Recognition of an arginine-flanked hydrophobic surface by a minibinder

Leucine and phenylalanine side chains favor burial, whereas arginines need water or polar partners. A site that mixes them asks a binder to cover the first kind without stranding the second. This was the problem posed to a 66-residue minibinder by a largely helical patch of a peptidase S24/S26A/S26B/S26C domain-containing protein from Bacteroidales. All structures and changes in binding described here were computed, not measured.

Target sequence: MRGTALKSISNGMLFSEVRRLIGEGRQVTLLSKGYSMLPFIVGGRDSVLLEPCRDVAVYDILLCEISPGRYVIHRLVGIDGGTLTLMGDGNLMATEHCSRADVVAKVVGIVRPDGRNIDCCSASERRKARLWLRLLPLRRFLLALWRRTHRSLLQD

Starting binder: DDEDKFDEEDIKKLKKFIDKLEKAVKRNGSKALKILLKLLKVVQAYIEKDVEFNKEEIQIEEYIIN

Computed backbone of the complex, before any changes:
């Protein structure tokens, strides 16, 4: 019980603090977790640089509260009226839907352990994101190759 | 990884896509299409190896049971 309760409280406290700092106009750096944004973000290796989100555009990577207490860092793949559609780059079918009000922050950078910072807002990164979305029918195959060639990054 | 396990239907799908891509590369092959083709052929090789291994496991189990 203690481990489960600590995990839930820790996530809630973390994102409350993120919201506070973002609300003050500050940047926040978080170590990413999980693999739902492969191949672009590797949990445990990469950190994400968060900024206040003024406007959203398709292909942005957003931190969103998609339901009470549940947060994702996923790619914006569609905007239809007031509804945002999010999808992890590593997901094959699952999407999430939320509103602009559910957006906590924009990911503007991916920071590697060696200090390299990938500008998510650059034209180059946006072209890569667009291509990756267009390759969705092949994504399963491409991710399988990626995981095979990057096994050391996929720790238990 | 169970998500990385492939079957004969996956091989058929990949072969069809590779065939179409090979024709596109011969006609108007950009550098990006050629790189994608190379990557998919690598995927094809490792998928075919995994599927063949799984066939051998199934046959061995059937023999032992029978």
């Amino acid at each position: 019980m203690r481990g489960t309760a600590l995990k839930s409280i820790s996530n809630g406290m973390l994102f409350s603090e993120v919201r506070r700092l973002i609300g003050e106009g500050r940047q926040v750096t978080l170590l990413s977790k999980g693999y739902s944004m492969l191949p672009f973000i590797v949990g445990g290796r990469d950190s994400v640089l968060l900024e206040p989100c003024r406007d959203v555009a398709v292909y942005d990577i957003l931190l969103c509260e998609i339901s009470p207490g549940r947060y994702v860092i996923h790619r914006l793949v569609g905007i239809d009226g007031g509804t945002l559609t999010l999808m992890g780059d590593g997901n094959l079918m699952a999407t999430e839907h939320c509103s602009r009000a559910d957006v906590v922050a924009k990911v503007v950078g991916i920071v590697r352990p060696d200090g390299r910072n990938i500008d998510c807002c650059s034209a180059s990164e946006r072209r890569k994101a667009r291509l990756w979305l267009r390759l969705l029918p092949l994504r399963r195959f491409l991710l399988a190759l990626w995981r095979r060639t990057h096994r050391s990054l996929l720790q238990d | 990884d169970d998500e990385d396990k492939f079957d004969e239907e996956d091989i058929k799908k990949l072969k069809k896509f590779i065939d179409k891509l090979e024709k596109a590369v011969k006609r108007n092959g950009s550098k990006a299409l050629k790189i994608l083709l190379k990557l998919l052929k690598v995927v094809q090789a490792y998928i075919e190896k995994d599927v063949e291994f799984n066939k051998e496991e199934i046959q061995i189990e059937e023999y032992i049971i029978n």

At the outset, the binder's N-terminal loop set Phe6 against target Arg140, Phe141 and Ala144, while its Asp4 paired with target Arg147. From the binder's first helix, Asp10 paired with target Arg140, and Leu14 and Phe17 met target Phe141 and Leu138, respectively. The second helix covered target Leu138, Phe141, Leu142, Leu145 and Arg148. Each mutant was compared with its parent, the best design up to that point. All mutations were in the binder.

1. Lys5→Glu with Phe6→Leu brought a predicted loss of affinity. In the parent's loop, the Lys5 backbone had hydrogen-bonded to target Arg140, and the Phe6 ring had lain against target Arg140, Phe141 and Ala144. The mutant could not be placed reliably on the target. Leucine may have filled the ring's space poorly, although the simultaneous charge reversal could also have contributed. The parent was retained.

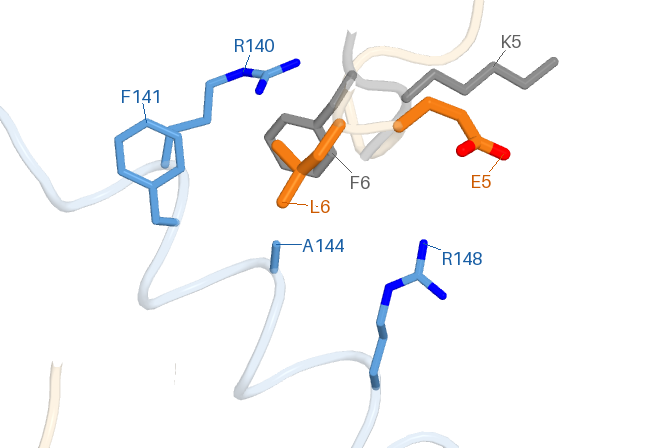
Phe6→Leu and Lys5→Glu near target Arg140, Phe141, Ala144 and Arg148, with old side chains gray, new ones orange and target residues blue. These views use one predicted model apiece and draw its polar contacts as dashes; a bond that most other predictions lack is treated as absent in the text.

2. The Phe17→Tyr mutant was expected to bind more avidly than its parent. In the first helix, phenylalanine had reached only target Leu138, whereas tyrosine also met Pro137 and Phe141. Elsewhere, binder Asp50 gained a salt bridge to target Arg148. Adding a hydroxyl preserved the aromatic ring, and its broader seating on the hydrophobic patch probably helped. Tyr17 was carried forward.

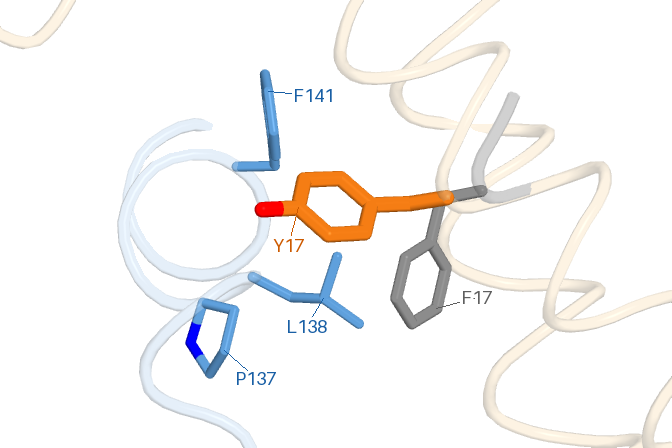
Phe17→Tyr beside target Pro137, Leu138 and Phe141.

3. The Tyr46→Trp variant was predicted to gain affinity. From the second helix, tyrosine had hydrogen-bonded to the backbone of target Ala144 and Leu145 and rested against both residues and Arg148. Tryptophan kept only the packing with Ala144 and Arg148. These diminished contacts did not explain the gain, but suggested that the hydrogen bonds were dispensable. This mutant became the parent.

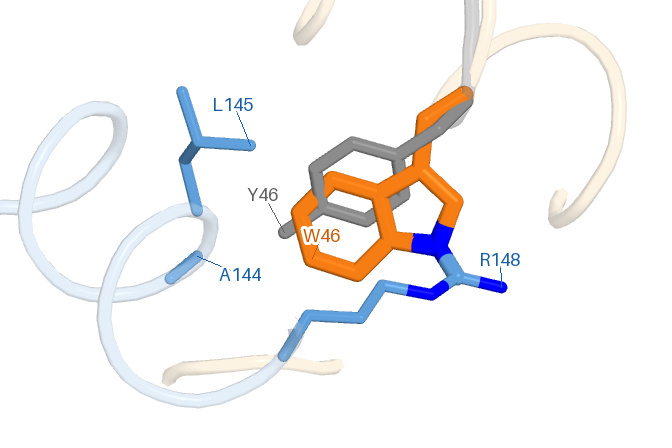
Tyr46→Trp beside target Ala144, Leu145 and Arg148.

4. With Ala32→Val, Val43→Ala, Trp46→Ala and Glu62→Tyr in the second helix, modelled binding improved. Val32 newly grazed target Leu131, Ala43 kept target Leu145 but gave up Phe141, and Ala46 lost target Ala144 and only brushed Arg148. Position 62 remained out of steady contact.

Elsewhere, binder Asp4 gained a salt bridge to target Arg148, and binder Leu36 and Val42 reached target Leu135 and Leu145, respectively. Binder Asp4 lost its packing with target Ala144, as did binder Ile47 with target Phe141. Smaller side chains may have let the helix settle differently, but no single mutation could be credited. All four were kept.

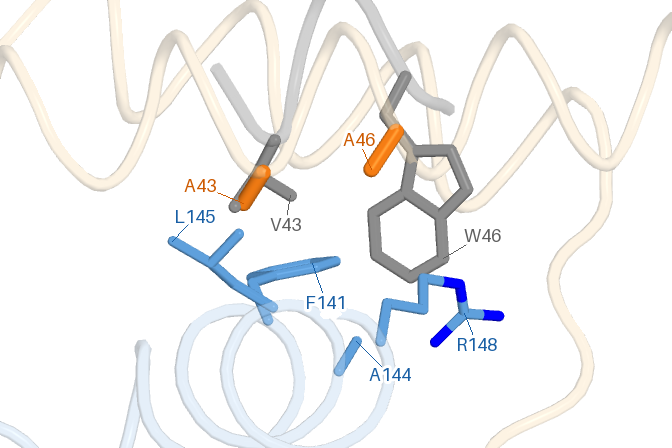
Val43→Ala and Trp46→Ala near target Phe141, Ala144, Leu145 and Arg148.

5. Phe6→Arg, Asp10→Thr and Tyr17→Arg together caused a large predicted loss, with no dependable binding geometry. The parent's two rings had flanked target Phe141, and its Asp10 had paired with target Arg140. Replacing the rings with cations while removing an acid probably sacrificed both nonpolar packing and charge complementarity. The mutant was discarded.

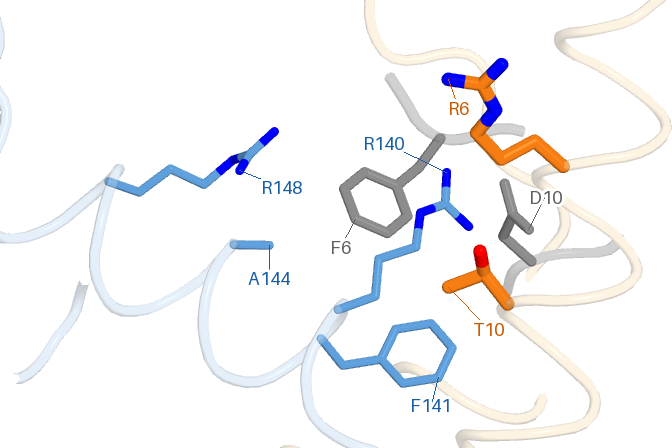
Phe6→Arg and Asp10→Thr, superimposed on the parent's pose, near target Arg140, Phe141, Ala144 and Arg148.

6. The mutant bearing Glu3→Lys, Lys5→Ile, Asp10→Asn and Leu36→Ile was expected to bind far less avidly. Loop positions 3 and 5 kept their backbone hydrogen bonds to target Arg140, but position 3 lost target Leu92. The salt bridge from position 10 to Arg140 became an ordinary hydrogen bond. Leu36 had spanned target Leu135, Leu138 and Leu142, whereas the β-branched isoleucine reached only Leu135. Weaker electrostatics and thinner packing were both likely causes, and the parent stood.

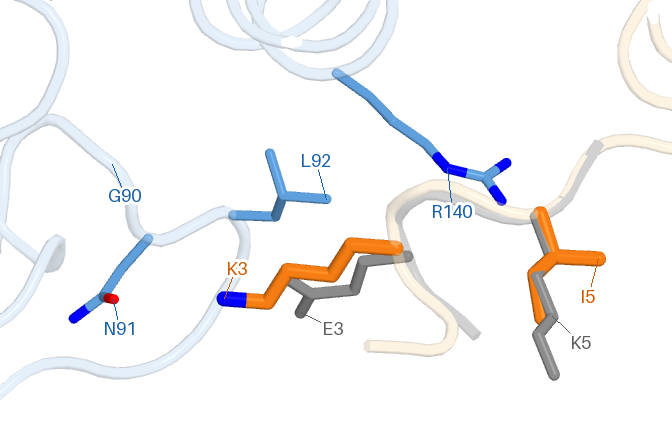
Glu3→Lys and Lys5→Ile near target Gly90, Asn91, Leu92 and Arg140.

7. The variant combining Phe6→Tyr, Val32→Phe, Leu36→Ile and Asp50→Glu was predicted to lose much of its affinity and had no well-defined pose. The mutations altered the ring beside target Phe141, the light contact with target Leu131, the packing across three target leucines and the salt bridge to target Arg148. Each preserved the general character of its side chain, so shape may have mattered more than polarity. None was kept.

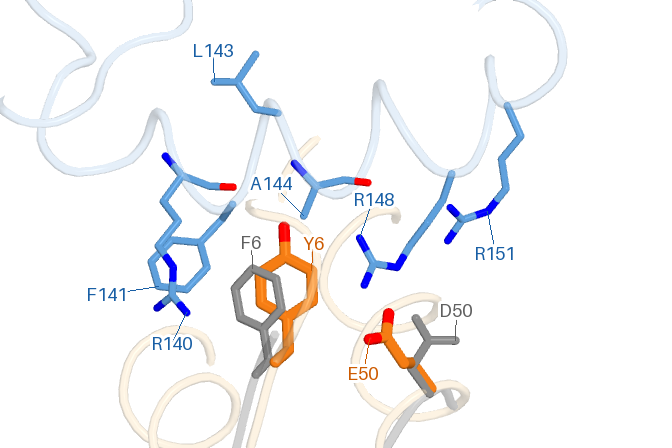
Phe6→Tyr and Asp50→Glu, overlaid on the parent's pose, near target Arg140, Phe141, Leu143, Ala144, Arg148 and Arg151.

8. With Glu3→Pro in the loop, computed binding was about the same. Proline gave up the contact with target Leu92 but maintained the backbone hydrogen bond to target Arg140, as it could through its carbonyl oxygen. The glutamate side chain apparently contributed little on balance. The parent kept Glu3.

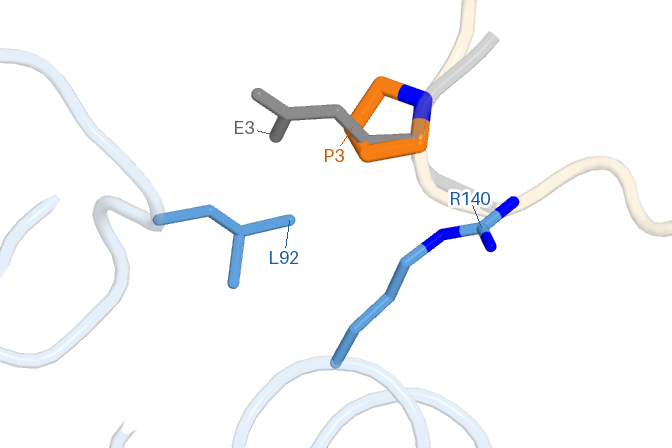
Glu3→Pro near target Leu92 and Arg140.

9. For Glu57→Gly, the prediction was a loss. Neither residue made a persistent contact with the target, so the interface offered no direct explanation. Glycine may have destabilized the second helix, or the removal of an acid may have lessened attraction to the basic site. Glu57 stayed.

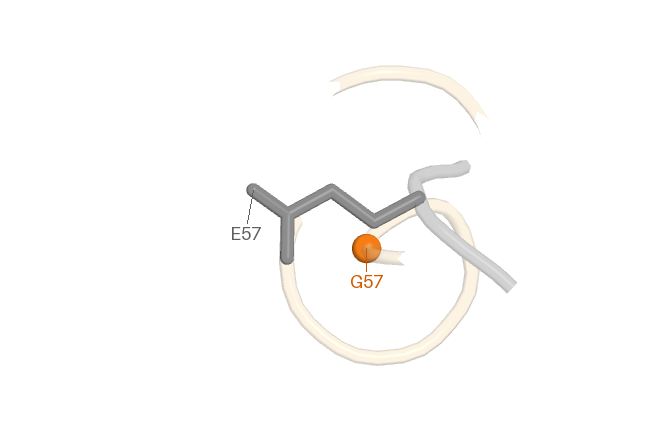
Glu57→Gly, with no target residue close enough to be drawn.

10. The mutant carrying Lys5→Gly, Leu36→Val, Leu40→Arg and Val42→Thr was expected to bind much more weakly, and no credible complex emerged. Binder Leu36 and Leu40 had jointly covered target Leu138 and Leu142, and binder Val42 had met target Leu145. Shortening one leucine and putting a charge in place of the other probably disrupted this hydrophobic cluster. Glycine might also have loosened the loop that held target Arg140. The parent was unchanged.

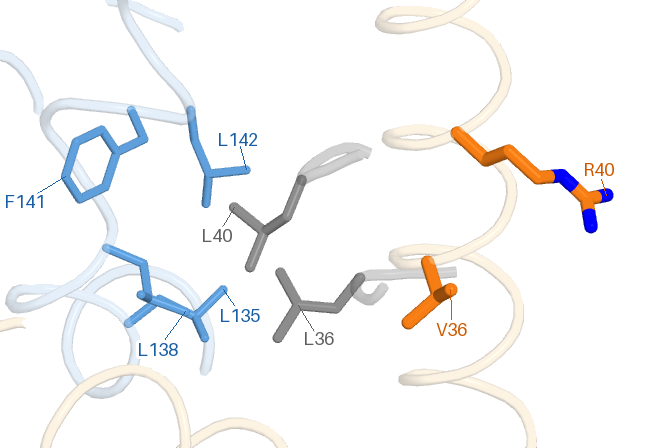
Leu36→Val and Leu40→Arg, laid onto the parent's pose, near target Leu135, Leu138, Phe141 and Leu142.

11. The variant with Asp2→Glu, Glu3→Leu, Phe6→Ile and Asp50→Pro was predicted to lose affinity severely, and its placement was uncertain. The backbones of positions 2 and 3 had bonded to target Arg140, against which Phe6 had also rested. Isoleucine lacked that flat ring, while proline removed the acid paired with target Arg148 and could have distorted the second helix. The set was rejected.

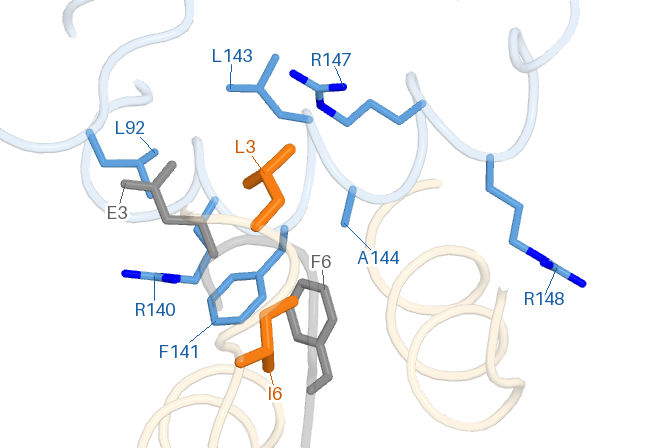
Glu3→Leu and Phe6→Ile near target Leu92, Arg140, Phe141, Leu143, Ala144, Arg147 and Arg148.

12. With Asp2→Trp and Ala43→Tyr, modelled binding was far worse, and no convincing pose was found. Asp2 had offered its backbone to target Arg140, and Ala43 had sat against target Leu145. A tyrosine may have been too large for a space previously occupied by valine or alanine, though the bulky tryptophan and the lost charge were also suspects. Neither mutation was adopted.

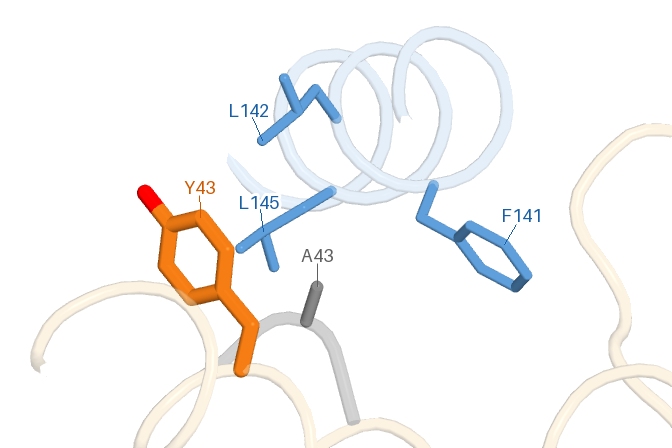
Ala43→Tyr beside target Phe141, Leu142 and Leu145.

13. Asp4→Ser, Phe6→Tyr, Asp10→Phe and Leu40→Phe gave a large predicted loss and left the binding mode unresolved. The two aspartates had supplied salt bridges to target Arg140, Arg147 and Arg148, which neither replacement could form. The larger side chains at positions 6 and 40 may also have crowded target Phe141, Leu138 and Leu142. The parent was retained.

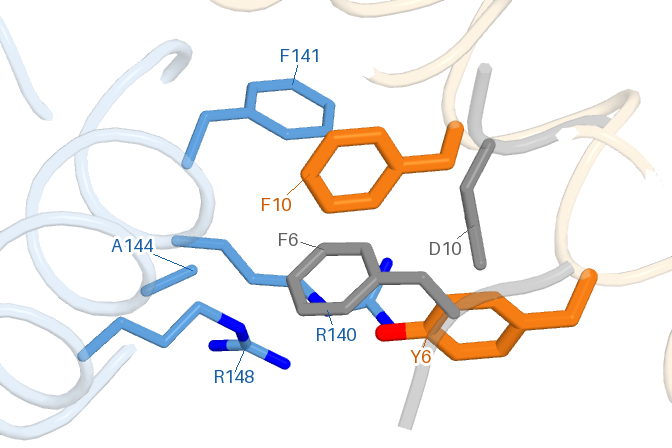
Phe6→Tyr and Asp10→Phe, superimposed on the parent's pose, near target Arg140, Phe141, Ala144 and Arg148.

14. The mutant with Lys5→Val, Lys16→Gly and Asp50→Glu was expected to bind more avidly. Val5 preserved the backbone bond to target Arg140, and position 16, in the first helix, made no lasting target contact in either form. The longer Glu50 kept the salt bridge to target Arg148 and added packing against it, while binder Ile47 lost contact with target Ala144. The extra reach and the removal of two positive charges could each have helped. All three were carried forward, suggesting that Glu50 alone had not undone mutant 7.

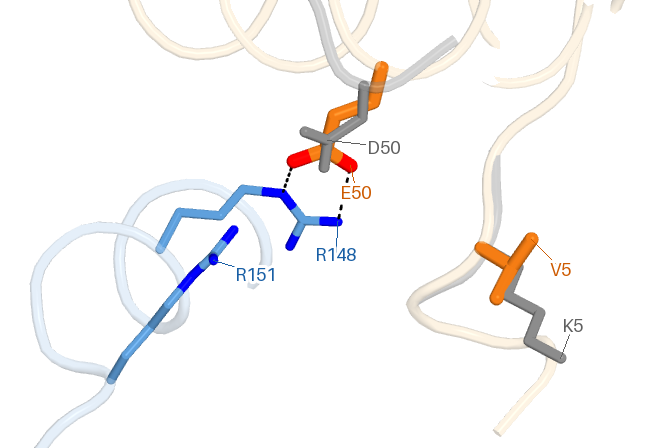
Asp50→Glu and Lys5→Val, with target Arg148 and Arg151.

15. The variant combining Tyr17→Phe, Leu40→Ile and Glu50→Lys was predicted to lose affinity heavily and could not be positioned with confidence. It reversed the favorable mutation beside target Pro137, Leu138 and Phe141, and reshaped the contact with target Leu138 and Leu142. It also replaced the partner of target Arg148 with a like charge, a probable source of repulsion. It was set aside.

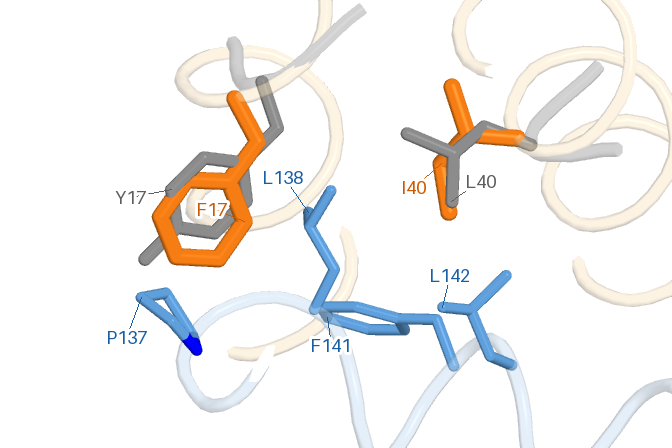
Tyr17→Phe and Leu40→Ile near target Pro137, Leu138, Phe141 and Leu142.

16. With Val42→Lys and Glu61→Pro in the second helix, computed binding improved. Lysine lay against target Leu145 as valine had, presumably using its methylene chain while its charge stayed solvated. Position 61 had no stable target contact before or after. The contacts did not account for the gain or assign it to either mutation, and both entered the parent.

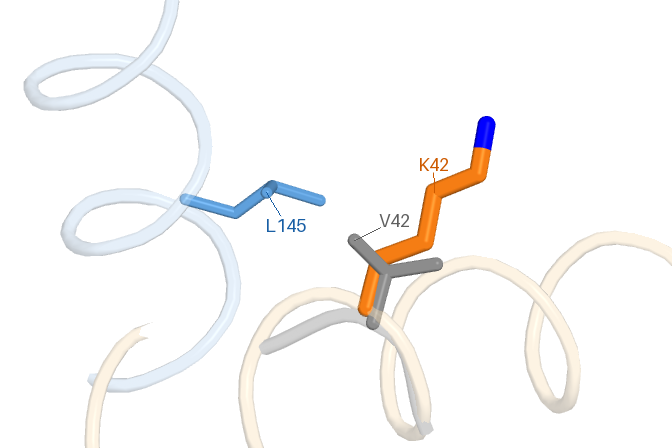
Val42→Lys beside target Leu145.

17. Asp4→Glu with Ile47→Leu registered a predicted loss. Asp4 had formed salt bridges to target Arg147 and Arg148. Glu4 paired with and lay against Arg140 instead, keeping only its backbone bond to Arg148. In the second helix, position 47 exchanged slight contacts with target Phe141 and Ala144 for packing on Arg148.

Binder Glu3 left target Leu92 to pair with Arg148 and Arg151, and both it and binder Val5 lost their backbone bonds to target Arg140. The new salt bridges, and an added contact between binder Ala43 and target Leu145, apparently did not compensate for the rearranged loop. The parent stood.

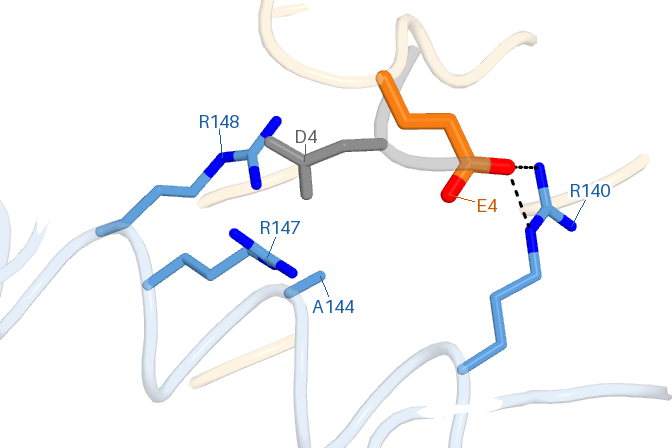
Asp4→Glu near target Arg140, Ala144, Arg147 and Arg148.

18. The Glu3→Pro mutant, made from the current parent, was expected to bind about as avidly as that parent. As before, the contact with target Leu92 disappeared and the backbone bond to target Arg140 survived, again suggesting that the main chain mattered more here. Glu3 was retained.

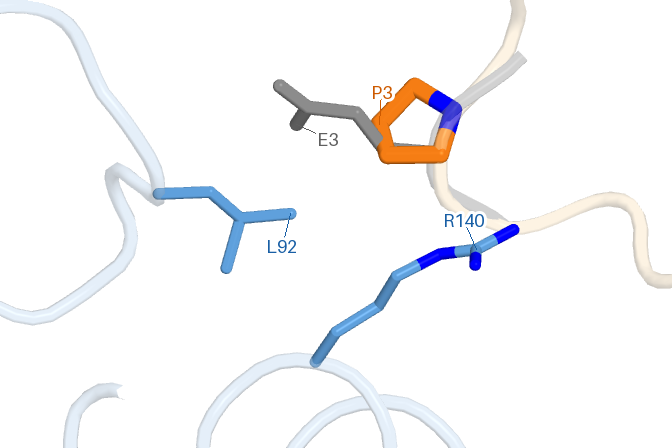
Glu3→Pro beside target Leu92 and Arg140.

19. The Leu33→Ala variant was predicted to keep roughly the parent's affinity. Neither side chain engaged the target steadily from this point in the second helix. Alanine suits a helix well, so the truncation probably cost little structurally. The mutation was not carried forward.

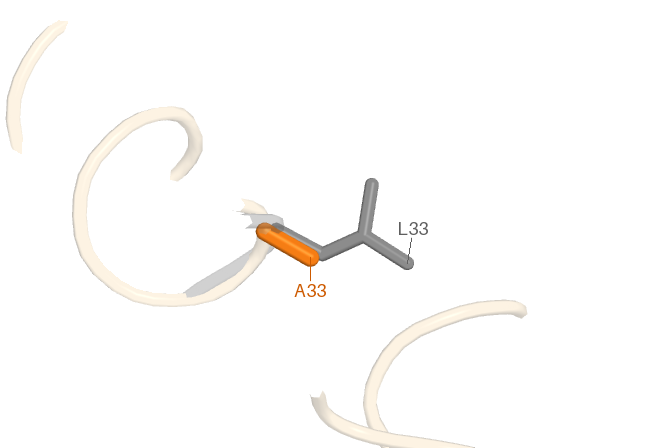
Leu33→Ala, with no target residue near enough to be shown.

Mutant 16 was the best design overall, with a confidently modelled interface and predicted binding far better than that of the starting binder.

Final binder: DDEDVFDEEDIKKLKGYIDKLEKAVKRNGSKVLKILLKLLKKAQAAIEKEVEFNKEEIQIPYYIIN

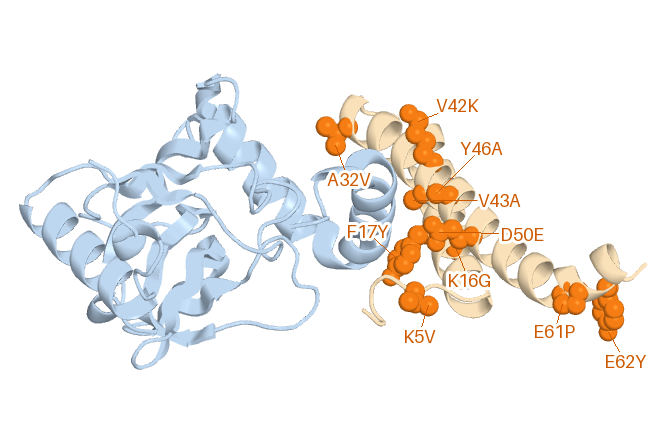
The whole final complex, with the target pale blue, the binder pale orange and side chains that differ from the start as orange spheres.

The predictions favored a hydrophobic center bordered by acids. Binder Phe6, Leu14 and Tyr17 surrounded target Phe141, assisted by Lys13, and tyrosine was preferred to phenylalanine at position 17. Binder Leu36 and Leu40 covered target Leu138 and Leu142, with Leu36 also reaching Leu135. Binder Val32 met target Leu131, while binder Leu39 and Lys42 met target Leu145. Alanine sufficed at positions 43 and 46.

At the border, the favored arrangement paired binder Asp10 with target Arg140, Asp4 with target Arg147 and Arg148, and Glu50 with target Arg148 and Arg151. The binder's loop also held Arg140 through the backbone of positions 2, 3 and 5, so its conformation appeared to matter as well as its charge.

The predictions argued against replacing Phe6, Leu36 or Leu40 even conservatively, removing the arginine-paired acids, lengthening Asp4, or placing a large ring at position 43. Those mutations were only examined in combinations, so their individual costs remained uncertain. Glycine at position 57 was unfavorable by itself, so residues outside the interface could not be assumed free to vary.